Mutating a nanobody against Bgt-51729

The target was Bgt-51729 from Blumeria graminis.

Target sequence: MKFLGAASTGAITSLLLLVPAALGTQVYTCYRSQPLSKALIDDLARYATADQVYENDPGYGDRQVHKTHRFSKNKDATGSVDYLIQIVGPQNTIMVFEYSSHSWLECPLS

Starting nanobody, numbered sequentially along the chain: QVQLQESGGGLVQAGGSLRLSCAASGSTSGITQMGWYRQAPGKQREFVAISLDGDTYYAGSVKGRFTISRDNAKNTVYLQMNSLEPEDTAVYYCNVLRRGVGYWGQGTQVTVSA

The predicted pose of the binder on its target:
């Protein structure tokens, strides 16, 4: 049985990722800032390193954080926004966090 | 199809400033992202700054000291580097993404002396 609904569902998103004029690009949705594209995060994650894994990072000790990369976005109205990329677990999963209200808040991928 | 020409590197004392430029030529329609990366001797290339869809992003190590800007009419990206430290010494590379394909310049040397 084939699932249809590509125009309004994940099937279209998956198909568009296979087509050069892709639509339905996945994004990391953050608390305060605008969404970050998966393409941007994948590129920046290539620069993650093991020497900047700190005790105050989210999930320290719990999620096998291998590498991190820290970067910021300069915003007109609210000043800069700080971000953390973590490479975690046995599958090297990427997690993204926004620094807000004195803590790292996860930006889920959708 | 895209050619990149960096300029503005050189020798500067700590605390000083430099402005890098990178002009893109050739097939420049469809450039979405322009940015700067750097590589110090014996180290891996690292991200410095990018301009993407009107937004700017910076590595934590340069936040507040470096400013990326872009002149779309000239297809040129700039990096204003202030409060330079010896640890900023590297070859700085311009990078552009055009329709999902990345292009790199040849690099420009920045040397920051104590």
């Amino acid at each position: 049985m084939k699932f249809l609904g590509a125009a309004s569902t994940g099937a279209i998103t998956s198909l568009l990722l296979l087509v050069p004029a892709a639509l339905g690009t996945q994004v990391y949705t953050c608390y305060r800032s605008q969404p970050l594209s998966k393409a941007l995060i994948d590129d920046l994650a290539r620069y993650a390193t093991a020497d900047q894994v700190y005790e105050n990072d989210p999930g320290y000790g719990d999620r096998q954080v291998h590498k991190t990369h820290r970067f910021s976005k300069n915003k007109d109205a609210t000043g800069s926004v700080d971000y953390l990329i973590q490479i975690v677990g046995p599958q090297n999963t990427i997690m993204v966090f926004e620094y807000s209200s004195h803590s790292w808040l996860e930006c889920p991928l959708s | 199809q895209v050619q990149l020409q960096e300029s503005g590197g050189g020798l500067v004392q700590a605390g000083g400033s430099l402005r890098l430029s990178c002009a893109a030529s050739g097939s420049t329609s469809g450039i979405t992202q322009m940015g700067w990366y750097r590589q110090a001797p014996g180290k891996q290339r690292e991200f410095v700054a990018i301009s993407l869809d009107g937004d700017t992003y910076y590595a934590g190590s340069v936040k507040g000291r470096f400013t990326i800007s872009r002149d779309n009419a000239k297809n040129t990206v700039y990096l204003q580097m202030n409060s330079l430290e010896p640890e900023d010494t590297a070859v700085y590379y311009c990078n552009v993404l055009r329709r999902g394909v990345g292009y790199w310049g040849q690099g420009t040397q920045v040397t920051v002396s104590a």

All structures and binding effects here came from computation rather than measurement.

For the first mutant, L52F in CDR2, the model predicted impaired binding to the target. The nanobody's Leu52 had only grazed the target's Leu40, and with phenylalanine there the complex could not be placed reliably. The larger, stiffer ring may not have fitted that spot. The starting design remained the current lead.

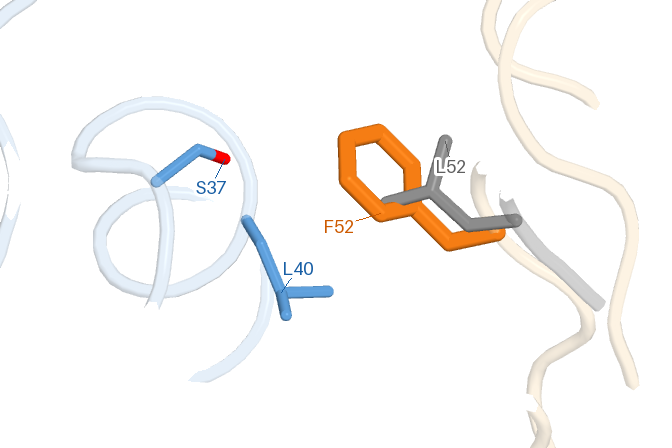
L52F near target Ser37 and Leu40, with the old side chain in gray, the new one in orange and target residues in blue. Dashes in these pictures mark polar contacts in a single prediction; the text counts only contacts that most of the models share.

Binding-wise, the Y58H mutant, also in CDR2, was predicted to be greatly improved. Tyr58 had made a backbone-to-backbone hydrogen bond with Ser72, on a strand of the target, and the smaller, more polar His58 made the same bond. The contacts therefore did not explain the gain. Y58H was carried forward as the current lead.

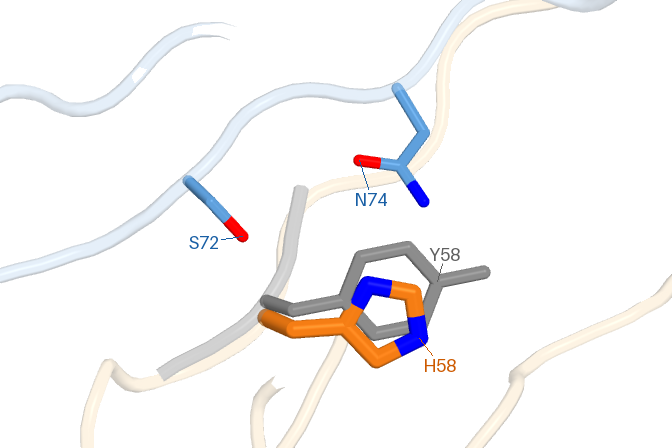
Y58H with target Ser72 and Asn74.

What T56E produced in the model was essentially unaltered binding. Both threonine and glutamate at this CDR2 position hydrogen-bonded through their backbone to the backbone of the target's Asn74. Such a bond does not use the side chain, which probably explained why extra length and a negative charge mattered so little. The mutation was not kept.

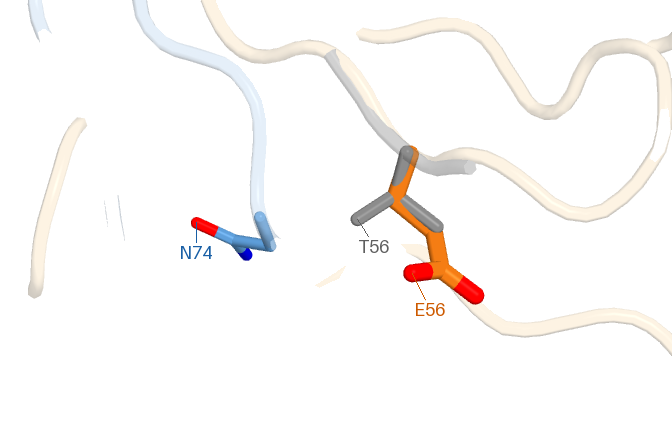
T56E with target Asn74.

The Y57L mutant showed much poorer predicted binding. In the current lead, Tyr57 of CDR2 lay against the target's Leu40, on a helix, and Phe71 and Lys73, on a strand. With leucine, no dependable binding arrangement emerged. Leucine is hydrophobic too, but it lacks the reach and flat face of a ring, so it presumably could not span that surface.

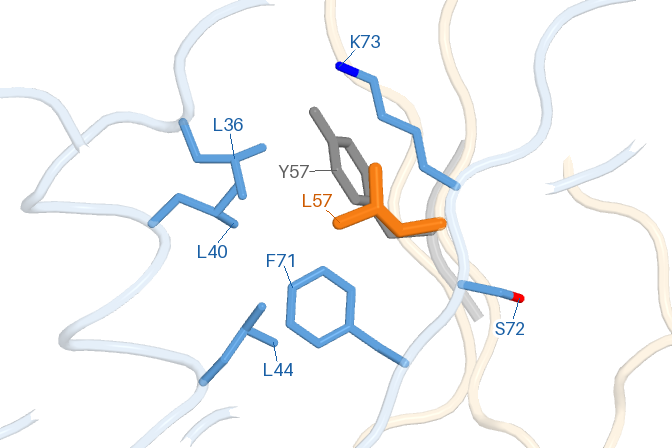
Y57L among target Leu36, Leu40, Leu44, Phe71, Ser72 and Lys73.

The CDR2 mutation I50M seemed to hurt binding in the calculation. Ile50 had brushed the target's Leu40, and the longer methionine brushed Leu44 as well, without settling firmly against either. One possible reading was that such light contact did not repay the loss of a rigid, branched side chain. Ile50 stayed.

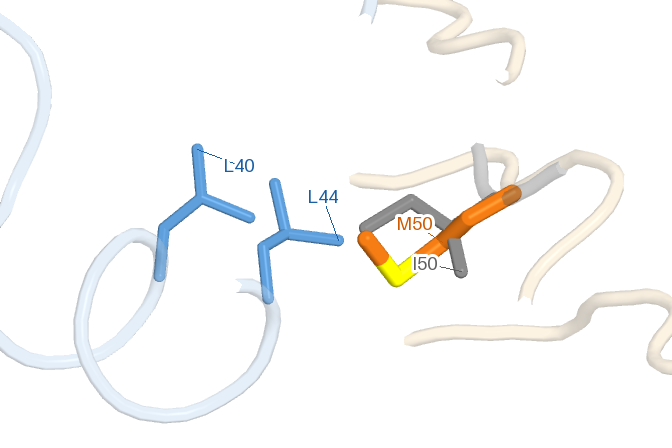
I50M with target Leu40 and Leu44.

The Y57N mutant's predicted binding fell far short of the current lead's. The tyrosine's packing against target Leu40, Phe71 and Lys73 gave way to a complex too uncertain to interpret. Asparagine is short and polar, and was likely a poor cover for a patch made of hydrophobic side chains and the carbon stem of a lysine.

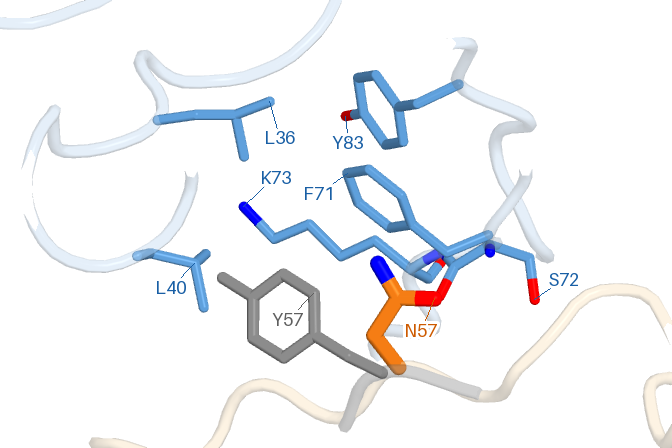
Y57N laid onto the earlier design's pose, with target residues including Leu40, Phe71 and Lys73.

For D55E, in CDR2, the model returned severely impaired binding. Asp55 had rested against the target's Lys73 and formed a salt bridge with it, whereas the glutamate mutant had no trustworthy docked position. The charge was the same and the side chain only one methylene longer, which suggested that the placement of the carboxylate mattered.

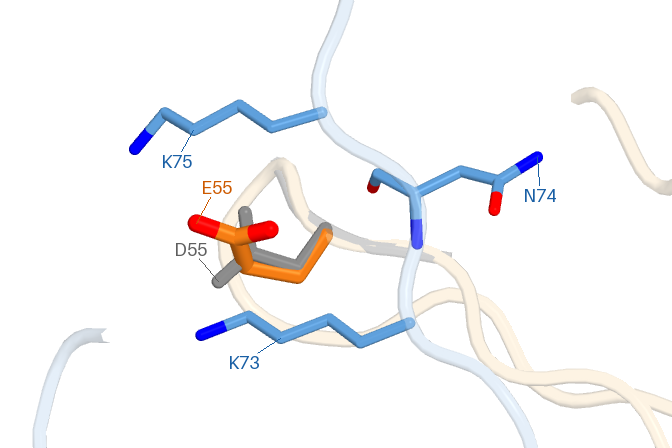
D55E laid onto the earlier design's pose, with target Lys73, Asn74 and Lys75.

In terms of computed binding, the T28I mutant was about unchanged. This CDR1 position made no lasting contact with the target as either threonine or isoleucine, so the added hydrophobic surface apparently had nothing to engage. The current lead still carried Y58H alone.

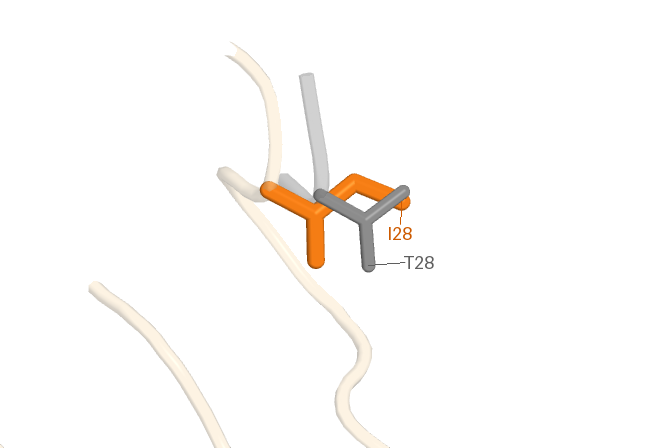
T28I, with no target residue close enough to be drawn.

What Q33R produced was tighter predicted binding. Gln33, in CDR1, had no stable partner on the target, but arginine formed a salt bridge with Asp43 on the target's helix. Its length and positive charge plausibly let it use an acidic group that the neutral glutamine had left free. Q33R/Y58H became the current lead.

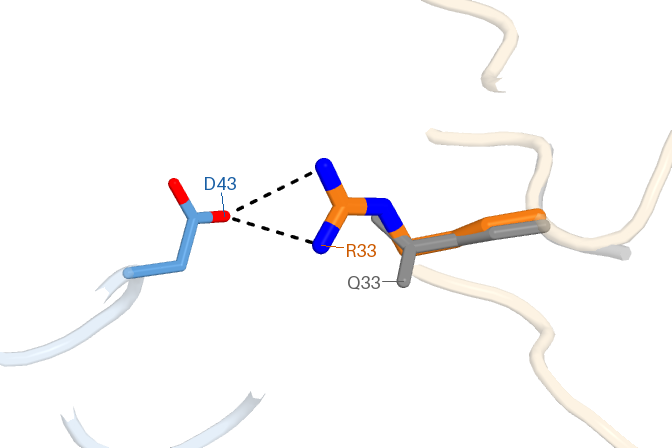
Q33R with target Asp43.

The Y57F mutant showed practically unchanged binding in the model. Phenylalanine kept the tyrosine's contacts with target Leu40, Phe71 and Lys73 and added one with Leu36, in a target loop, to no clear benefit. Set beside the leucine and asparagine results, this implied that the aromatic ring mattered and the hydroxyl was dispensable. The current lead retained Tyr57.

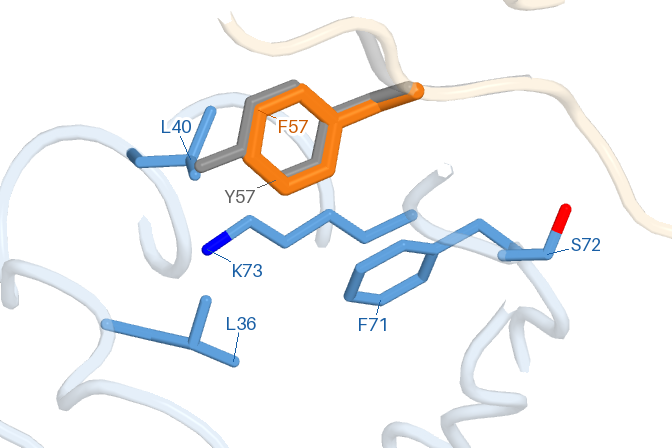
Y57F among target Leu36, Leu40, Phe71, Ser72 and Lys73.

Y57G appeared to hurt modelled binding badly. Glycine removed the entire side chain that had lain across target Leu40, Phe71 and Lys73, and the prediction no longer settled on a convincing complex. That fitted the need for a ring, although a more flexible backbone could also have contributed.

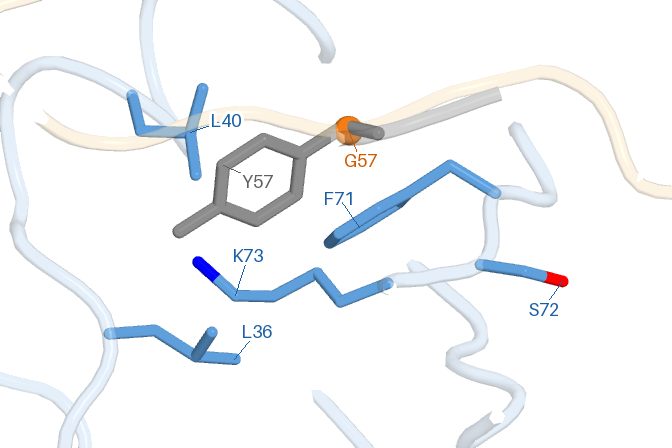
Y57G with target Leu36, Leu40, Phe71, Ser72 and Lys73.

D55E came up again, now on the Q33R/Y58H background, and its predicted binding lagged far behind that of the current lead. This time the contacts could be read: Glu55 still leaned on the target's Lys73, but the salt bridge made by aspartate was gone. This supported the idea that the longer side chain put its charge in a less useful place.

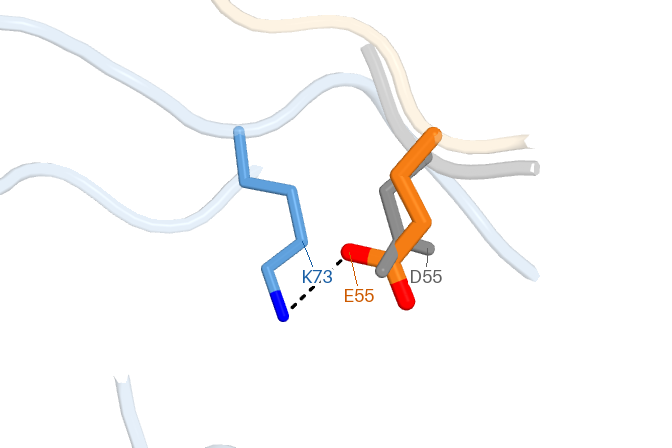
D55E with target Lys73.

The model's answer for T56Q was more or less unaltered binding. Glutamine preserved the main-chain hydrogen bond that Thr56 made with the target's Asn74. A neutral amide thus behaved much as the charged glutamate had, as one would expect of a contact made by the backbone. Thr56 was left in place.

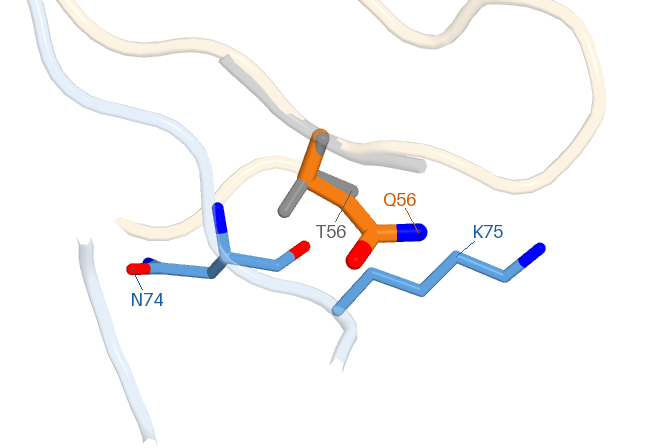
T56Q with target Asn74 and Lys75.

As for predicted binding, the D55K mutant was heavily impaired. It gave up the aspartate that had paired with the target's Lys73, and no reliable bound structure was found. Repulsion between the lysines was a reasonable suspect, but since glutamate had also fared badly, losing the well-placed salt bridge may have been enough.

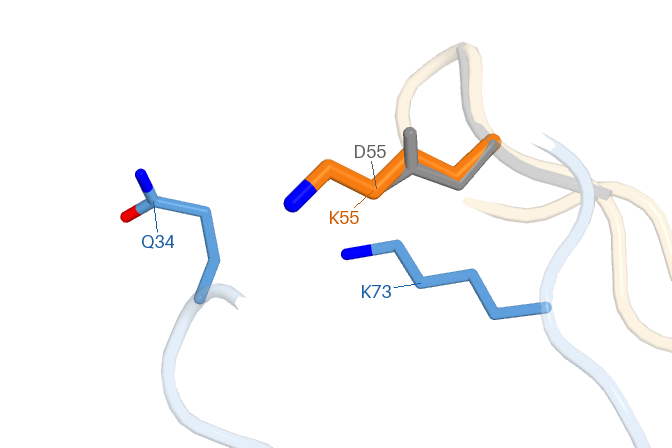
D55K laid onto the earlier design's pose, with target Gln34 and Lys73.

What T56I gave was about the same computed binding as the current lead. Isoleucine held the backbone hydrogen bond to the target's Asn74 and, unlike threonine, also nestled against that residue. The extra contact brought no evident reward, perhaps because a polar asparagine offers little to a hydrophobic side chain. It was not adopted.

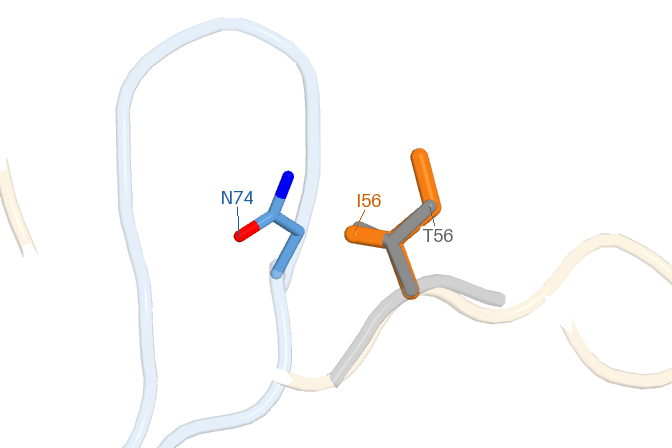
T56I with target Asn74.

The A59D mutant showed better predicted binding. Ala59, in CDR2, had only skimmed the target's Arg70 and Phe71, while aspartate formed a hydrogen bond with His69 on the same target strand. A carboxylate can accept a hydrogen bond from histidine, which a methyl group cannot, and this was the likely source of the gain. A59D joined Q33R/Y58H in the current lead.

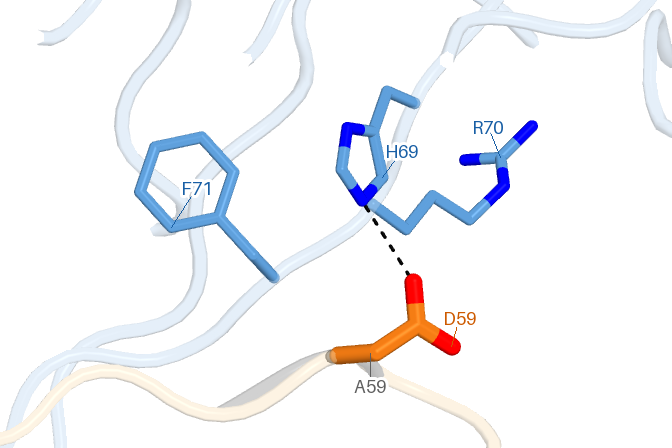
A59D with target His69, Arg70 and Phe71.

R33H looked very damaging to binding in the prediction. It replaced the arginine that had bridged to the target's Asp43, and the nanobody's position on the target became uncertain. Histidine is shorter and mostly uncharged at neutral pH, so it probably could not sustain that pairing. This may not have been the whole story, because earlier designs had docked with Gln33 and no such bridge. Arg33 was retained.

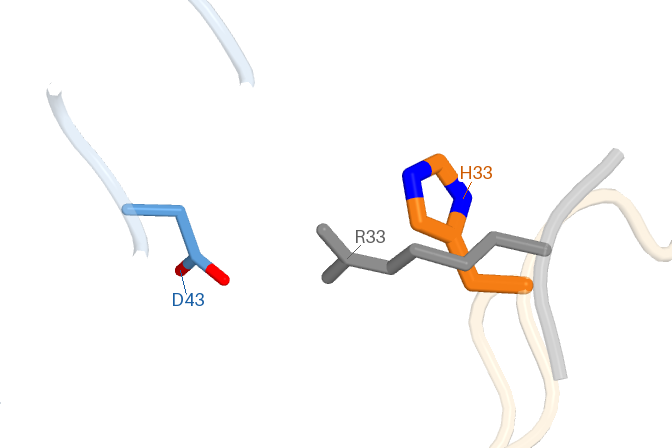
R33H with target Asp43.

The best design overall was Q33R/Y58H/A59D. Its predicted binding was far better than that of the starting nanobody, and its interface was modelled with confidence.

Final sequence: QVQLQESGGGLVQAGGSLRLSCAASGSTSGITRMGWYRQAPGKQREFVAISLDGDTYHDGSVKGRFTISRDNAKNTVYLQMNSLEPEDTAVYYCNVLRRGVGYWGQGTQVTVSA

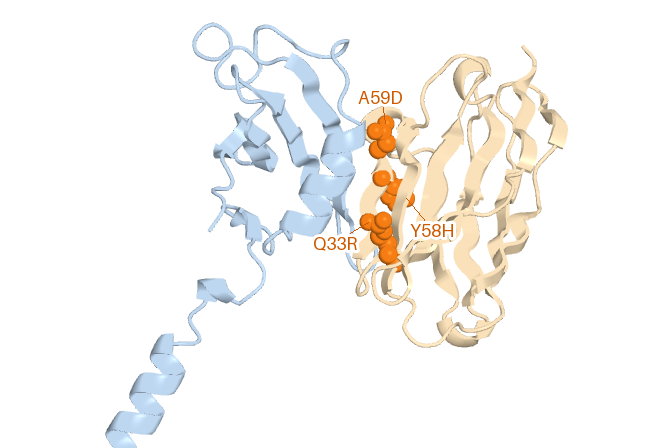
The whole final complex, with the target in pale blue, the nanobody in pale orange and the side chains of Q33R/Y58H/A59D as orange spheres.

Taken together, the predictions favored a binder that ran along the target's strand from His69 to Asn74 while also covering the nearby helix. The backbones of nanobody Thr56, His58 and Gly60 paired with those of target Asn74, Ser72 and Arg70, respectively. In the nanobody framework, Tyr37 sat against target Tyr47, and Phe47 against target Leu44, Tyr47 and His69. Framework Lys63 touched target Ser72, hydrogen-bonded to Ser80 and formed a salt bridge with Asp82. These framework positions were never mutated, so their preferences remained untested.

Among the nanobody's side chains, the predictions favored an aromatic ring at 57, either tyrosine or phenylalanine, and aspartate at 55, which in the final model paired with both Lys73 and Lys75 of the target. They also favored arginine at 33 to reach target Asp43, aspartate at 59 to bond with target His69, and histidine over tyrosine at 58, for reasons the contacts did not reveal. Positions 28 and 56 tolerated what was tried but gained nothing. The changes to avoid, on this computed evidence, were a non-aromatic residue at 57, a longer or oppositely charged one at 55, histidine at 33 and, less severely, phenylalanine at 52 or methionine at 50.